Designing a Helical Minibinder Against a RelE/ParE-Family Toxin

The target is a bacterial toxin of the RelE/ParE family, the toxic half of a type II toxin-antitoxin pair. The binder is a helical minibinder of 63 residues, and the question is which side chains suit the surface it must cover.

Target sequence: MEVVFSQQAELDLEEIADTIAIDSAPAAIRFIQAIREHCARIGLTPLAYPARPELGLDIRCCVHQRYLILFQPGTTSVLVVRILHGSRDLLALFSID

Starting binder sequence: MIEEKFEEFAREVKGEDDKERAIELFFEMVDRIERSDLSPETKKKLPREIVRAAMPFFRRLSQ

The two are predicted to dock like this:
């Protein structure tokens, strides 16, 4: 199944990579590559990952190091909605507003 | 200038066999900056700009 990143998920990746690059640009590049490969694997078995209904309809979660990949499996593709640090308050970020 | 060289490099990288080579070339670029006579401020700023410029390329290489 094809994996598509939302505009916000792409921005999440840029922010994370920029933060890592403060200490190590090679580490940032390796992180970008590794997490995109991990997301591609989600597309192989998207329903194997835990559902997180408290965050939204059809939201599922995959852990990558200290980050959470939040995604929605569709009929033809998987939409990666957000990539967030695991310490973030997810309910506050997914406010009803 | 750096942006022009990166765009030229990005055009040369093709296909999946080039993915690991592209990563190695990005590491070589960063290493050259670290070993250069550039100011400490430039050595901090320039690698971050390279990472940011590389993001669209890694997006294209995603499977």
């Amino acid at each position: 199944m094809e994996v598509v990143f939302s505009q916000q998920a792409e921005l999440d990746l840029e922010e994370i990579a920029d933060t890592i690059a403060i200490d190590s640009a090679p580490a940032a590049i390796r992180f970008i590559q590794a997490i995109r490969e991990h997301c591609a694997r989600i597309g192989l078995t998207p329903l194997a990952y835990p559902a997180r209904p408290e965050l939204g309809l059809d939201i599922r979660c995959c852990v990558h190091q200290r980050y959470l990949i939040l995604f929605q499996p569709g009929t033809t593709s998987v939409l990666v909605v957000r990539i967030l640090h695991g310490s973030r308050d997810l309910l506050a970020l997914f406010s009803i507003d | 200038m750096i942006e022009e060289k990166f765009e030229e490099f990005a055009r040369e990288v093709k296909g999946e066999d080039d993915k690991e080579r592209a990563i190695e070339l990005f590491f070589e670029m960063v290493d050259r900056i670290e070993r250069s006579d550039l100011s400490p401020e430039t050595k901090k700023k320039l690698p971050r700009e390279i990472v940011r410029a590389a993001m669209p390329f890694f997006r294209r290489l995603s499977q």

The site lies on the target's helices and poses a mixed chemical problem. Part of it is greasy and built from small or branched side chains: the target's L13, A17, A21, A25, A28, I29 and I32. Around these sit charges of both signs, with E10, E14, D18 and E37 acidic and R30 and R36 basic. A binder therefore has to bury nonpolar groups against the greasy part while placing each charge near an opposite one.

The starting binder does this with two helices. From helix 2, its K19 pairs with the target's E37, while I23, F27 and V30 cover Q33, P26, I29, R30 and A25. From helix 3, its V51, M55 and F58 supply nonpolar contact, and its R48 and R59 form salt bridges with the target's D18 and E10.

Every statement about binding here is a prediction that rests on a score computed from a modelled interface; the structures are modelled too, and nothing was measured. Each mutant below is compared with the running best, meaning the best design reached so far.

Trial 1. The first mutant combined two swaps, E20D on helix 2 and R59K on helix 3. It is predicted to bind more tightly than the starting design, and it became the running best. Binder residue 20 had no steady contact with the target before or after. R59 had rested against the target's E10 and formed a salt bridge with it; K59 stayed against E10 and also reached R36, while the binder's F58 gained contact with Q33. Lysine keeps the positive charge that suits E10, which may be why the exchange was tolerated, but the two swaps came together and the gain cannot be assigned to either.

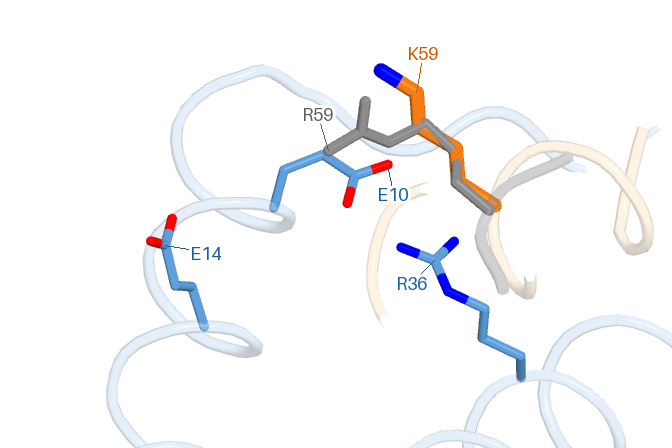
Close-up of R59K, with the old side chain in gray, the new one in orange and the target's E10, E14 and R36 in blue. Here and below, any dashes link polar atoms that lie close in one sampled model; the text counts only contacts that most of the models share.

Trial 2. Next came F27M on helix 2 with R48K on helix 3. This pair is predicted to bind more weakly, so the running best was unchanged. M27 still touched the same three target residues as F27 had: P26, I29 and R30. The clearer change was at position 48, where arginine's salt bridge with the target's D18 disappeared and lysine kept only nonpolar contact, with A21 and I22. The binder's R52 moved against D18, and F58 lost I29. The missing charge pair probably contributed, though the loss of an aromatic ring at 27 may have mattered as well.

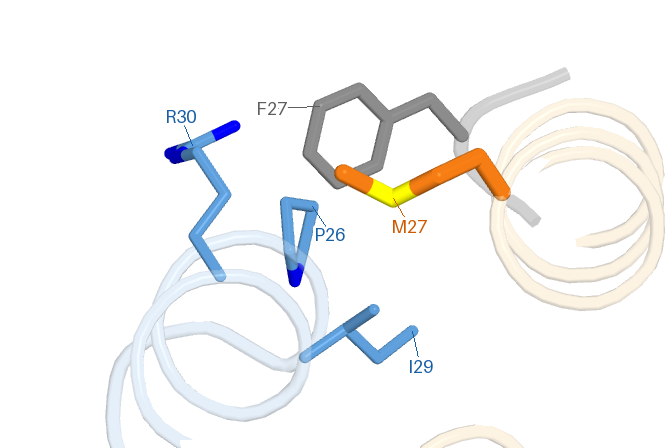
Close-up of F27M, with the target's P26, I29 and R30.

Trial 3. The swaps V51F and K59Q, both on helix 3, were made together. The mutant is predicted to bind far more weakly, and the running best stayed in place. V51 had been in the middle of the greasy surface, touching the target's A17, A21, A25, A28 and I29, while K59 lay near E10 and R36. With both changed, the model could not place the binder reliably, so no new contacts can be read. A plausible reason is size: phenylalanine is much bulkier than valine, and the surface here is mostly alanine. K59Q also removed a positive charge near E10, and its share of the loss is unknown.

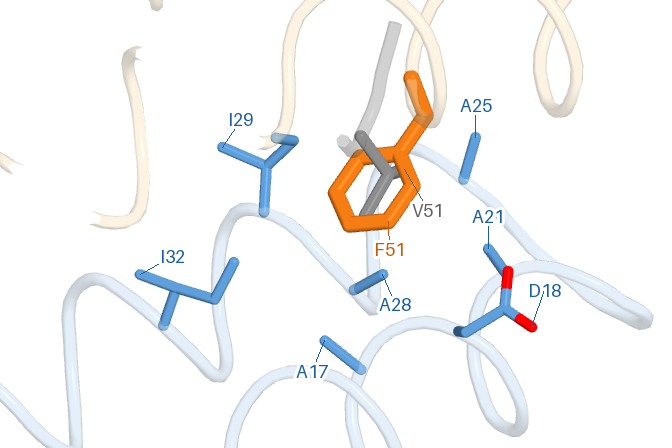
Close-up of V51F, with the target's A17, D18, A21, A25, A28, I29 and I32.

Trial 4. A single swap followed, M55L on helix 3. It is predicted to bind more tightly, and L55 was carried forward in the new running best. Both side chains lay against the same target residues, L13, E14 and I32, and the binder's F58 even lost its contact with I29. A list of contacts therefore does not account for the gain. One possible reason is that leucine, less flexible than methionine, gives up less freedom when it is buried.

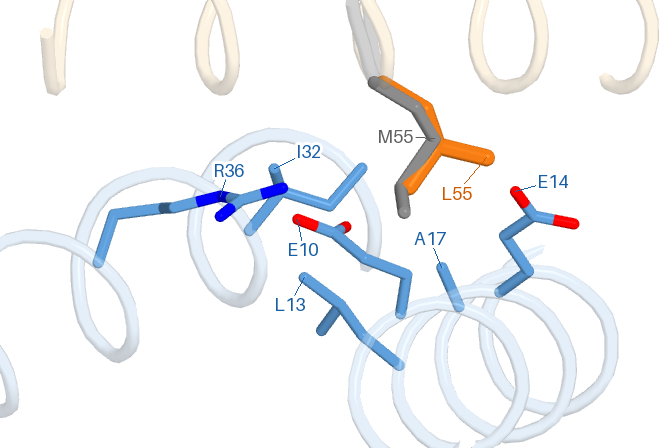
Close-up of M55L, with the target's E10, L13, E14, A17, I32 and R36.

Trial 5. F26W, on helix 2, enlarged one aromatic side chain into another. The mutant is predicted to bind far more weakly and was not kept. F26 had rested against the target's I29; with tryptophan there, the predicted complex was no longer dependable. Since both residues are aromatic and largely nonpolar, the added bulk is the likeliest cause.

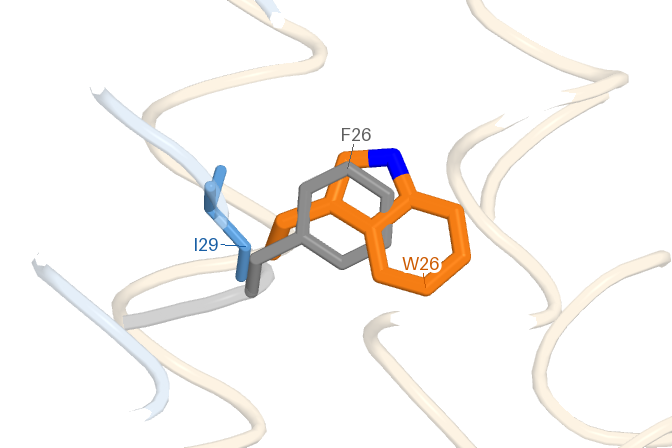
Close-up of F26W, with the target's I29.

Trial 6. On helix 3, A54R put a long, charged side chain where a methyl group had been. Predicted binding became far weaker, and the running best did not change. A54 had only grazed the target's I29 and I32, and the arginine version gave no pose that could be trusted. Arginine is both large and charged, a poor match for two isoleucines, so either property could lie behind the loss.

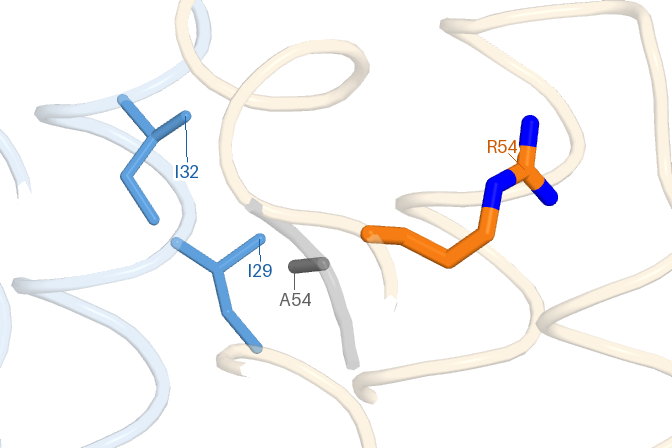
Close-up of A54R, laid onto the earlier design's pose, with the target's I29 and I32.

Trial 7. The same position was then given a much smaller change, A54S. This mutant is predicted to bind about as tightly as the running best, which was kept. S54 made the same light contact with the target's I29 and I32 as alanine had. Elsewhere the binder's R48 gained I22 and F58 regained I29, yet these additions brought no predicted benefit. Serine is nearly as small as alanine, which probably explains why one hydroxyl group made so little difference.

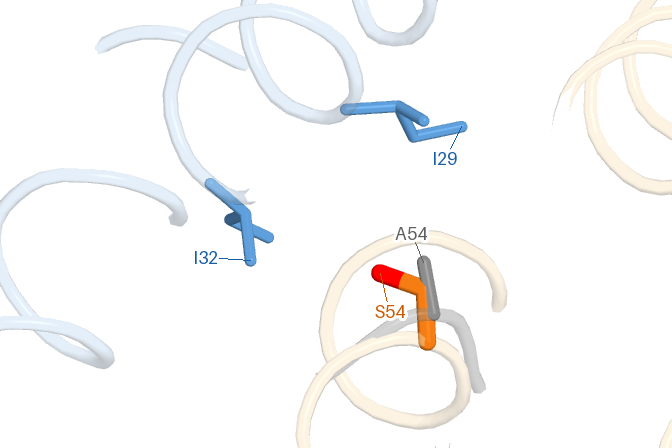
Close-up of A54S, with the target's I29 and I32.

Trial 8. I50V, on helix 3, trimmed a branched nonpolar side chain by one carbon. It is predicted to bind more tightly, and V50 joined the running best. Both isoleucine and valine made only slight contact with the target's I29. The contacts do not explain the improvement; the most that can be said is that a slightly smaller nonpolar group appears to suit this edge of the interface.

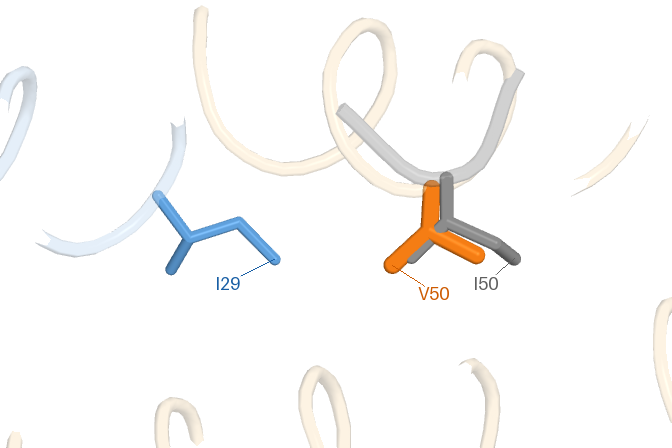
Close-up of I50V, with the target's I29.

Trial 9. D31E, on helix 2, lengthened an acidic side chain without changing its charge. The mutant is predicted to bind more weakly, so D31 was retained. Neither residue had a steady contact with the target, and no other contact was seen to change. The modelled interface offers no explanation for this result.

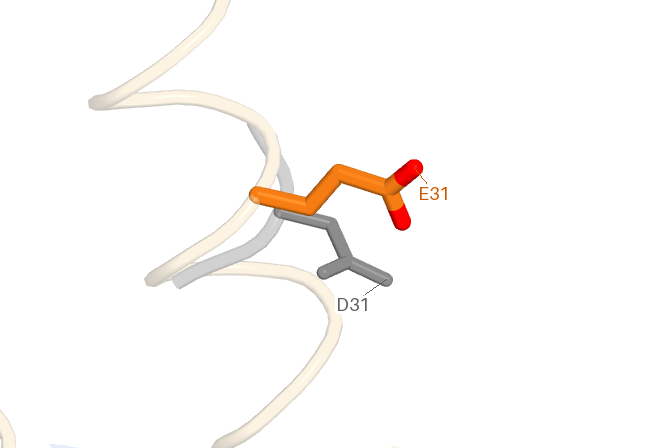
Close-up of D31E, where no target residue is close enough to be drawn.

Trial 10. Two greasy residues were replaced at once, I23S on helix 2 and L55R on helix 3. The pair is predicted to bind far more weakly, and the running best remained as it was. I23 had lain against the target's Q33, and S23 formed a hydrogen bond with it instead. L55 had covered L13, E14 and I32; R55 kept the first two, lost I32, and formed a salt bridge with E10 while sitting close to the like-charged R36. New polar contacts evidently did not make up for what was lost. Burying less nonpolar surface, along with the repulsion from R36, is a reasonable explanation, but the two swaps were not separated.

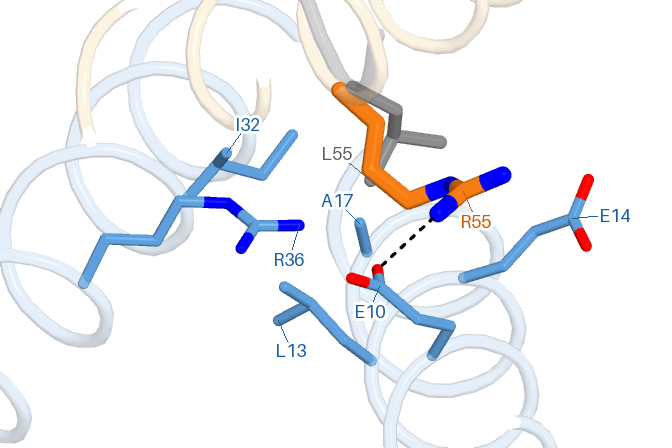
Close-up of L55R, with the target's E10, L13, E14, A17, I32 and R36.

Trial 11. K19E on helix 2 was combined with F58L on helix 3. Predicted binding fell far below that of the running best, which was kept. K19 had formed a salt bridge with the target's E37, and F58 had rested against I32 and Q33. No reliable pose came back for the mutant. Reversing the charge at 19 would set one acid against another, a likely source of trouble, while the effect of exchanging the aromatic ring for leucine cannot be judged from this pair.

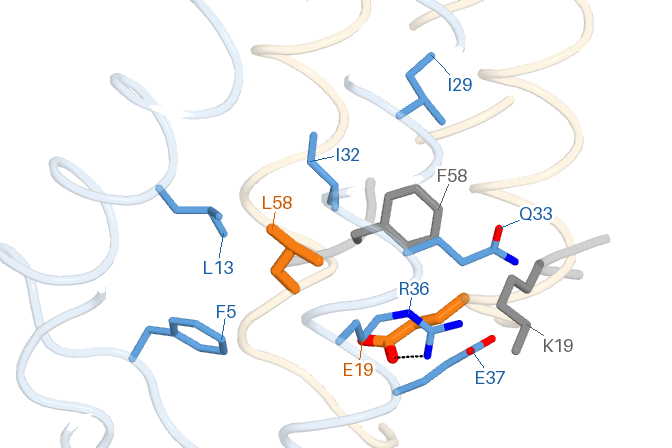
Close-up of F58L and K19E, with the target's F5, L13, I29, I32, Q33, R36 and E37.

Trial 12. Two acidic residues were introduced on helix 3, P47E and S62E. The mutant is predicted to bind more weakly, and neither swap was kept. On contacts alone it looked promising: E47 lay more firmly against the target's A25 than P47 had, and E62 formed a salt bridge with R36, which S62 had only brushed. These gains do not explain the weaker prediction. They do show that an added salt bridge is no guarantee of a better predicted interface.

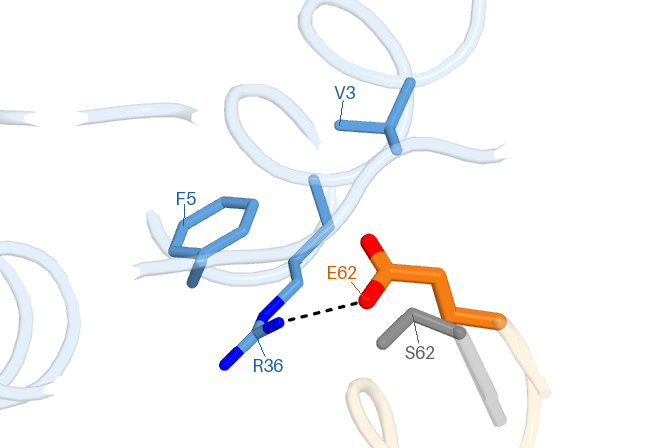
Close-up of S62E, with the target's V3, F5 and R36.

Trial 13. Position 47 was changed again, this time alone and to a basic residue: P47K. The mutant is predicted to bind more tightly and became the running best. K47 made fuller contact with the target's A25 than proline had, and the binder's A54 now rested against I29. Glutamate had also touched A25, so that contact by itself is not decisive. A positive charge may suit this partly acidic site better than a negative one, although P47E was only tried alongside S62E.

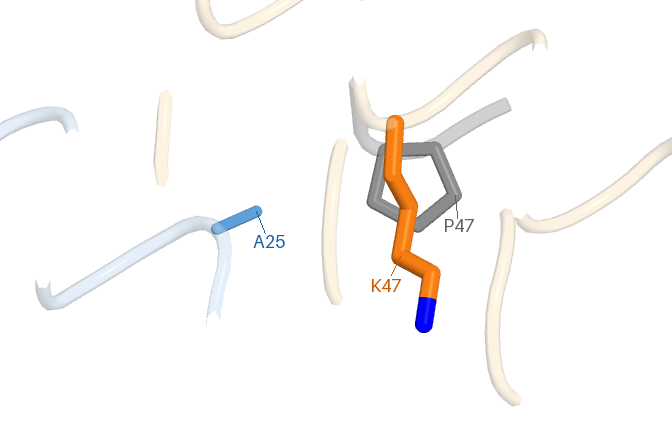
Close-up of P47K, with the target's A25.

Trial 14. F27Y on helix 2 was paired with K59N on helix 3. The result is predicted to bind far more weakly, leaving the running best untouched. F27 had covered the target's P26, I29 and R30, and K59 had touched E10 and R36 while forming a salt bridge with E10. The mutant's pose was too uncertain to show what replaced them. Asparagine cannot supply the positive charge that paired with E10, which probably hurt; tyrosine's added hydroxyl in a largely nonpolar spot may have hurt too.

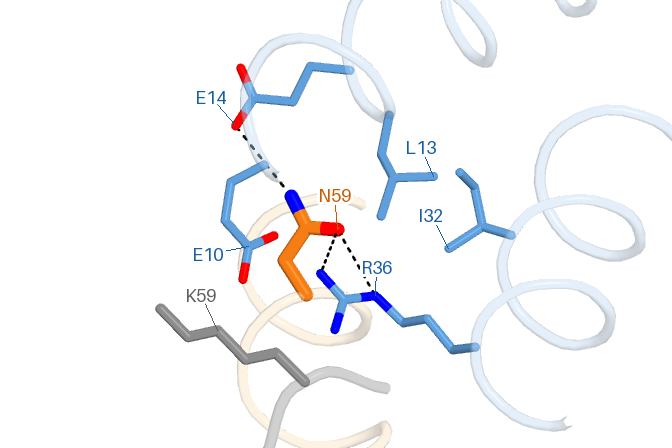
Close-up of K59N, with the target's E10, L13, E14, I32 and R36.

Trial 15. F26M on helix 2 and R52H on helix 3 were introduced together. They are predicted to bind more tightly, and both entered the running best. M26 kept the contact with the target's I29 that F26 had made. R52 had formed salt bridges with E14 and D18; H52 stayed against both and made a hydrogen bond to D18. The binder's V51 meanwhile lost A17 and A21. The contact changes point in both directions and do not explain the gain, nor can it be divided between the swaps. Histidine's ability to hydrogen-bond beside an acid may be why losing arginine was acceptable.

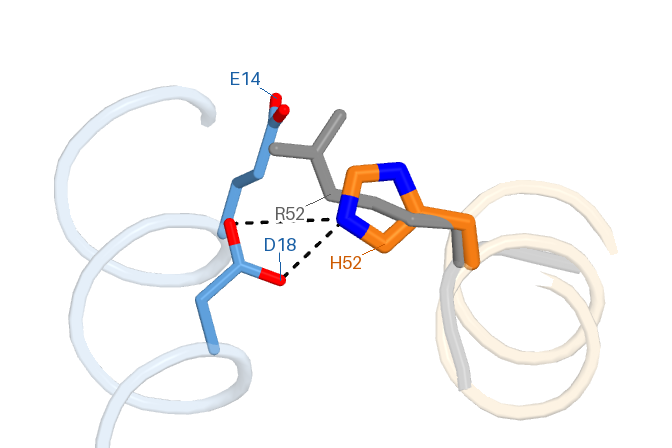
Close-up of R52H, with the target's E14 and D18.

Trial 16. R35K, on helix 2, exchanged one basic residue for another. Predicted binding was about the same, and the running best kept R35. Neither side chain held a steady contact with the target. With the charge preserved and no contact at stake, the lack of effect is unsurprising.

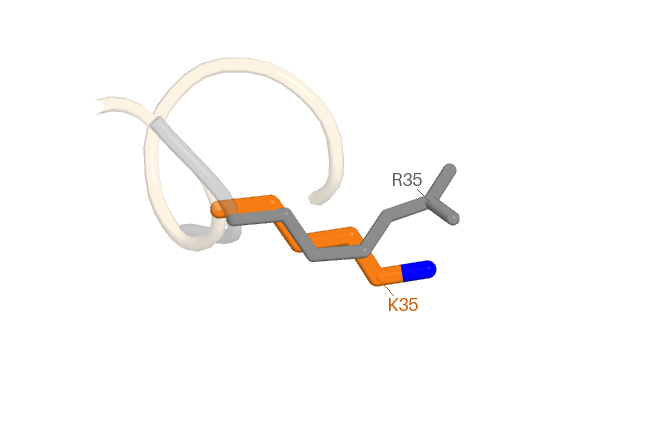
Close-up of R35K, where no target residue is close enough to be drawn.

Trial 17. K19A, on helix 2, cut a long basic side chain back to a methyl group. The mutant is predicted to bind far more weakly and was not carried forward. K19 had rested against the target's Q33 and formed a salt bridge with E37; A19 did no more than graze R36. The whole pose shifted. The binder's R48 gained A21 and I22 and V51 regained A17, but V30 lost A25, H52 lost E14 and A54 lost I29. Loss of the charge pair with E37 is the likely starting point, since this was the only swap made.

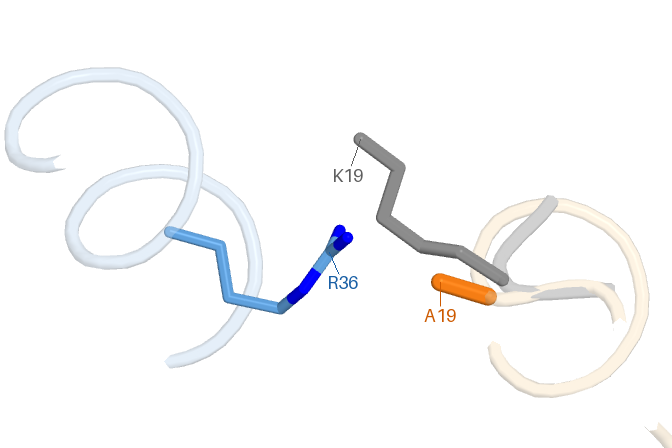
Close-up of K19A, with the old binder laid onto the new pose and the target's R36.

The best design overall was the mutant from trial 15. It carries E20D, F26M, P47K, I50V, R52H, M55L and R59K, and it is predicted to bind far more tightly than the starting design, through a confidently modelled interface.

Final binder sequence: MIEEKFEEFAREVKGEDDKDRAIELMFEMVDRIERSDLSPETKKKLKREVVHAALPFFKRLSQ

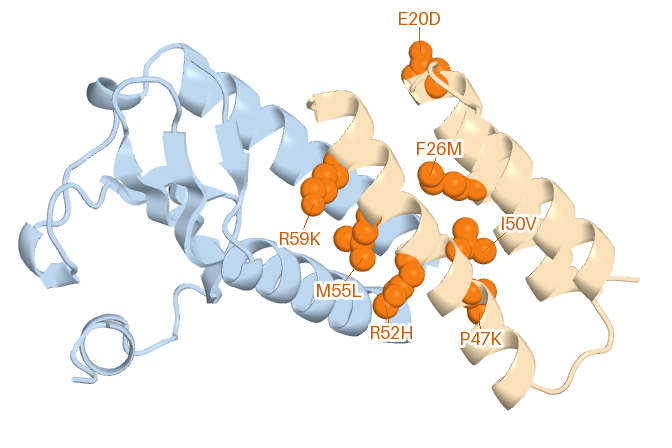
The whole final complex, with the target in pale blue, the binder in pale orange and the side chains that differ from the start shown as orange spheres.

What this target wants from a binder, as far as the predictions go, is a nonpolar core of carefully limited size with basic residues placed opposite its acids. In the core, the predictions favor leucine at binder position 55, against the target's L13, E14 and I32; it improved on methionine in a clean comparison. Position 54 favors a small side chain, alanine or serine, and arginine there should be avoided. Position 50 favors valine over isoleucine. Valine is the safer choice at 51, beside the target's alanines, though phenylalanine was tested only along with a second swap. At 26, near I29, tryptophan is to be avoided; methionine appears in the best design, but its own contribution was never isolated. Phenylalanine at 27 and 58 is worth keeping, with the caution that its replacements were always tested in pairs.

Among the charged positions, lysine at 19 has the clearest support, facing the target's E37: removing it alone was predicted to be very costly. A basic residue at 59, opposite E10, is also favored, since both neutral replacements accompanied large predicted losses, each time with another swap. Arginine at 48 pairs with D18 and seems preferable to lysine, again on paired evidence. Histidine at 52 can serve E14 and D18, and lysine at 47 is favored over proline.

The predictions also advise against judging a swap by its contacts alone. An added salt bridge or hydrogen bond sometimes accompanied weaker predicted binding, and D31E, far from any steady contact, was still predicted to do harm.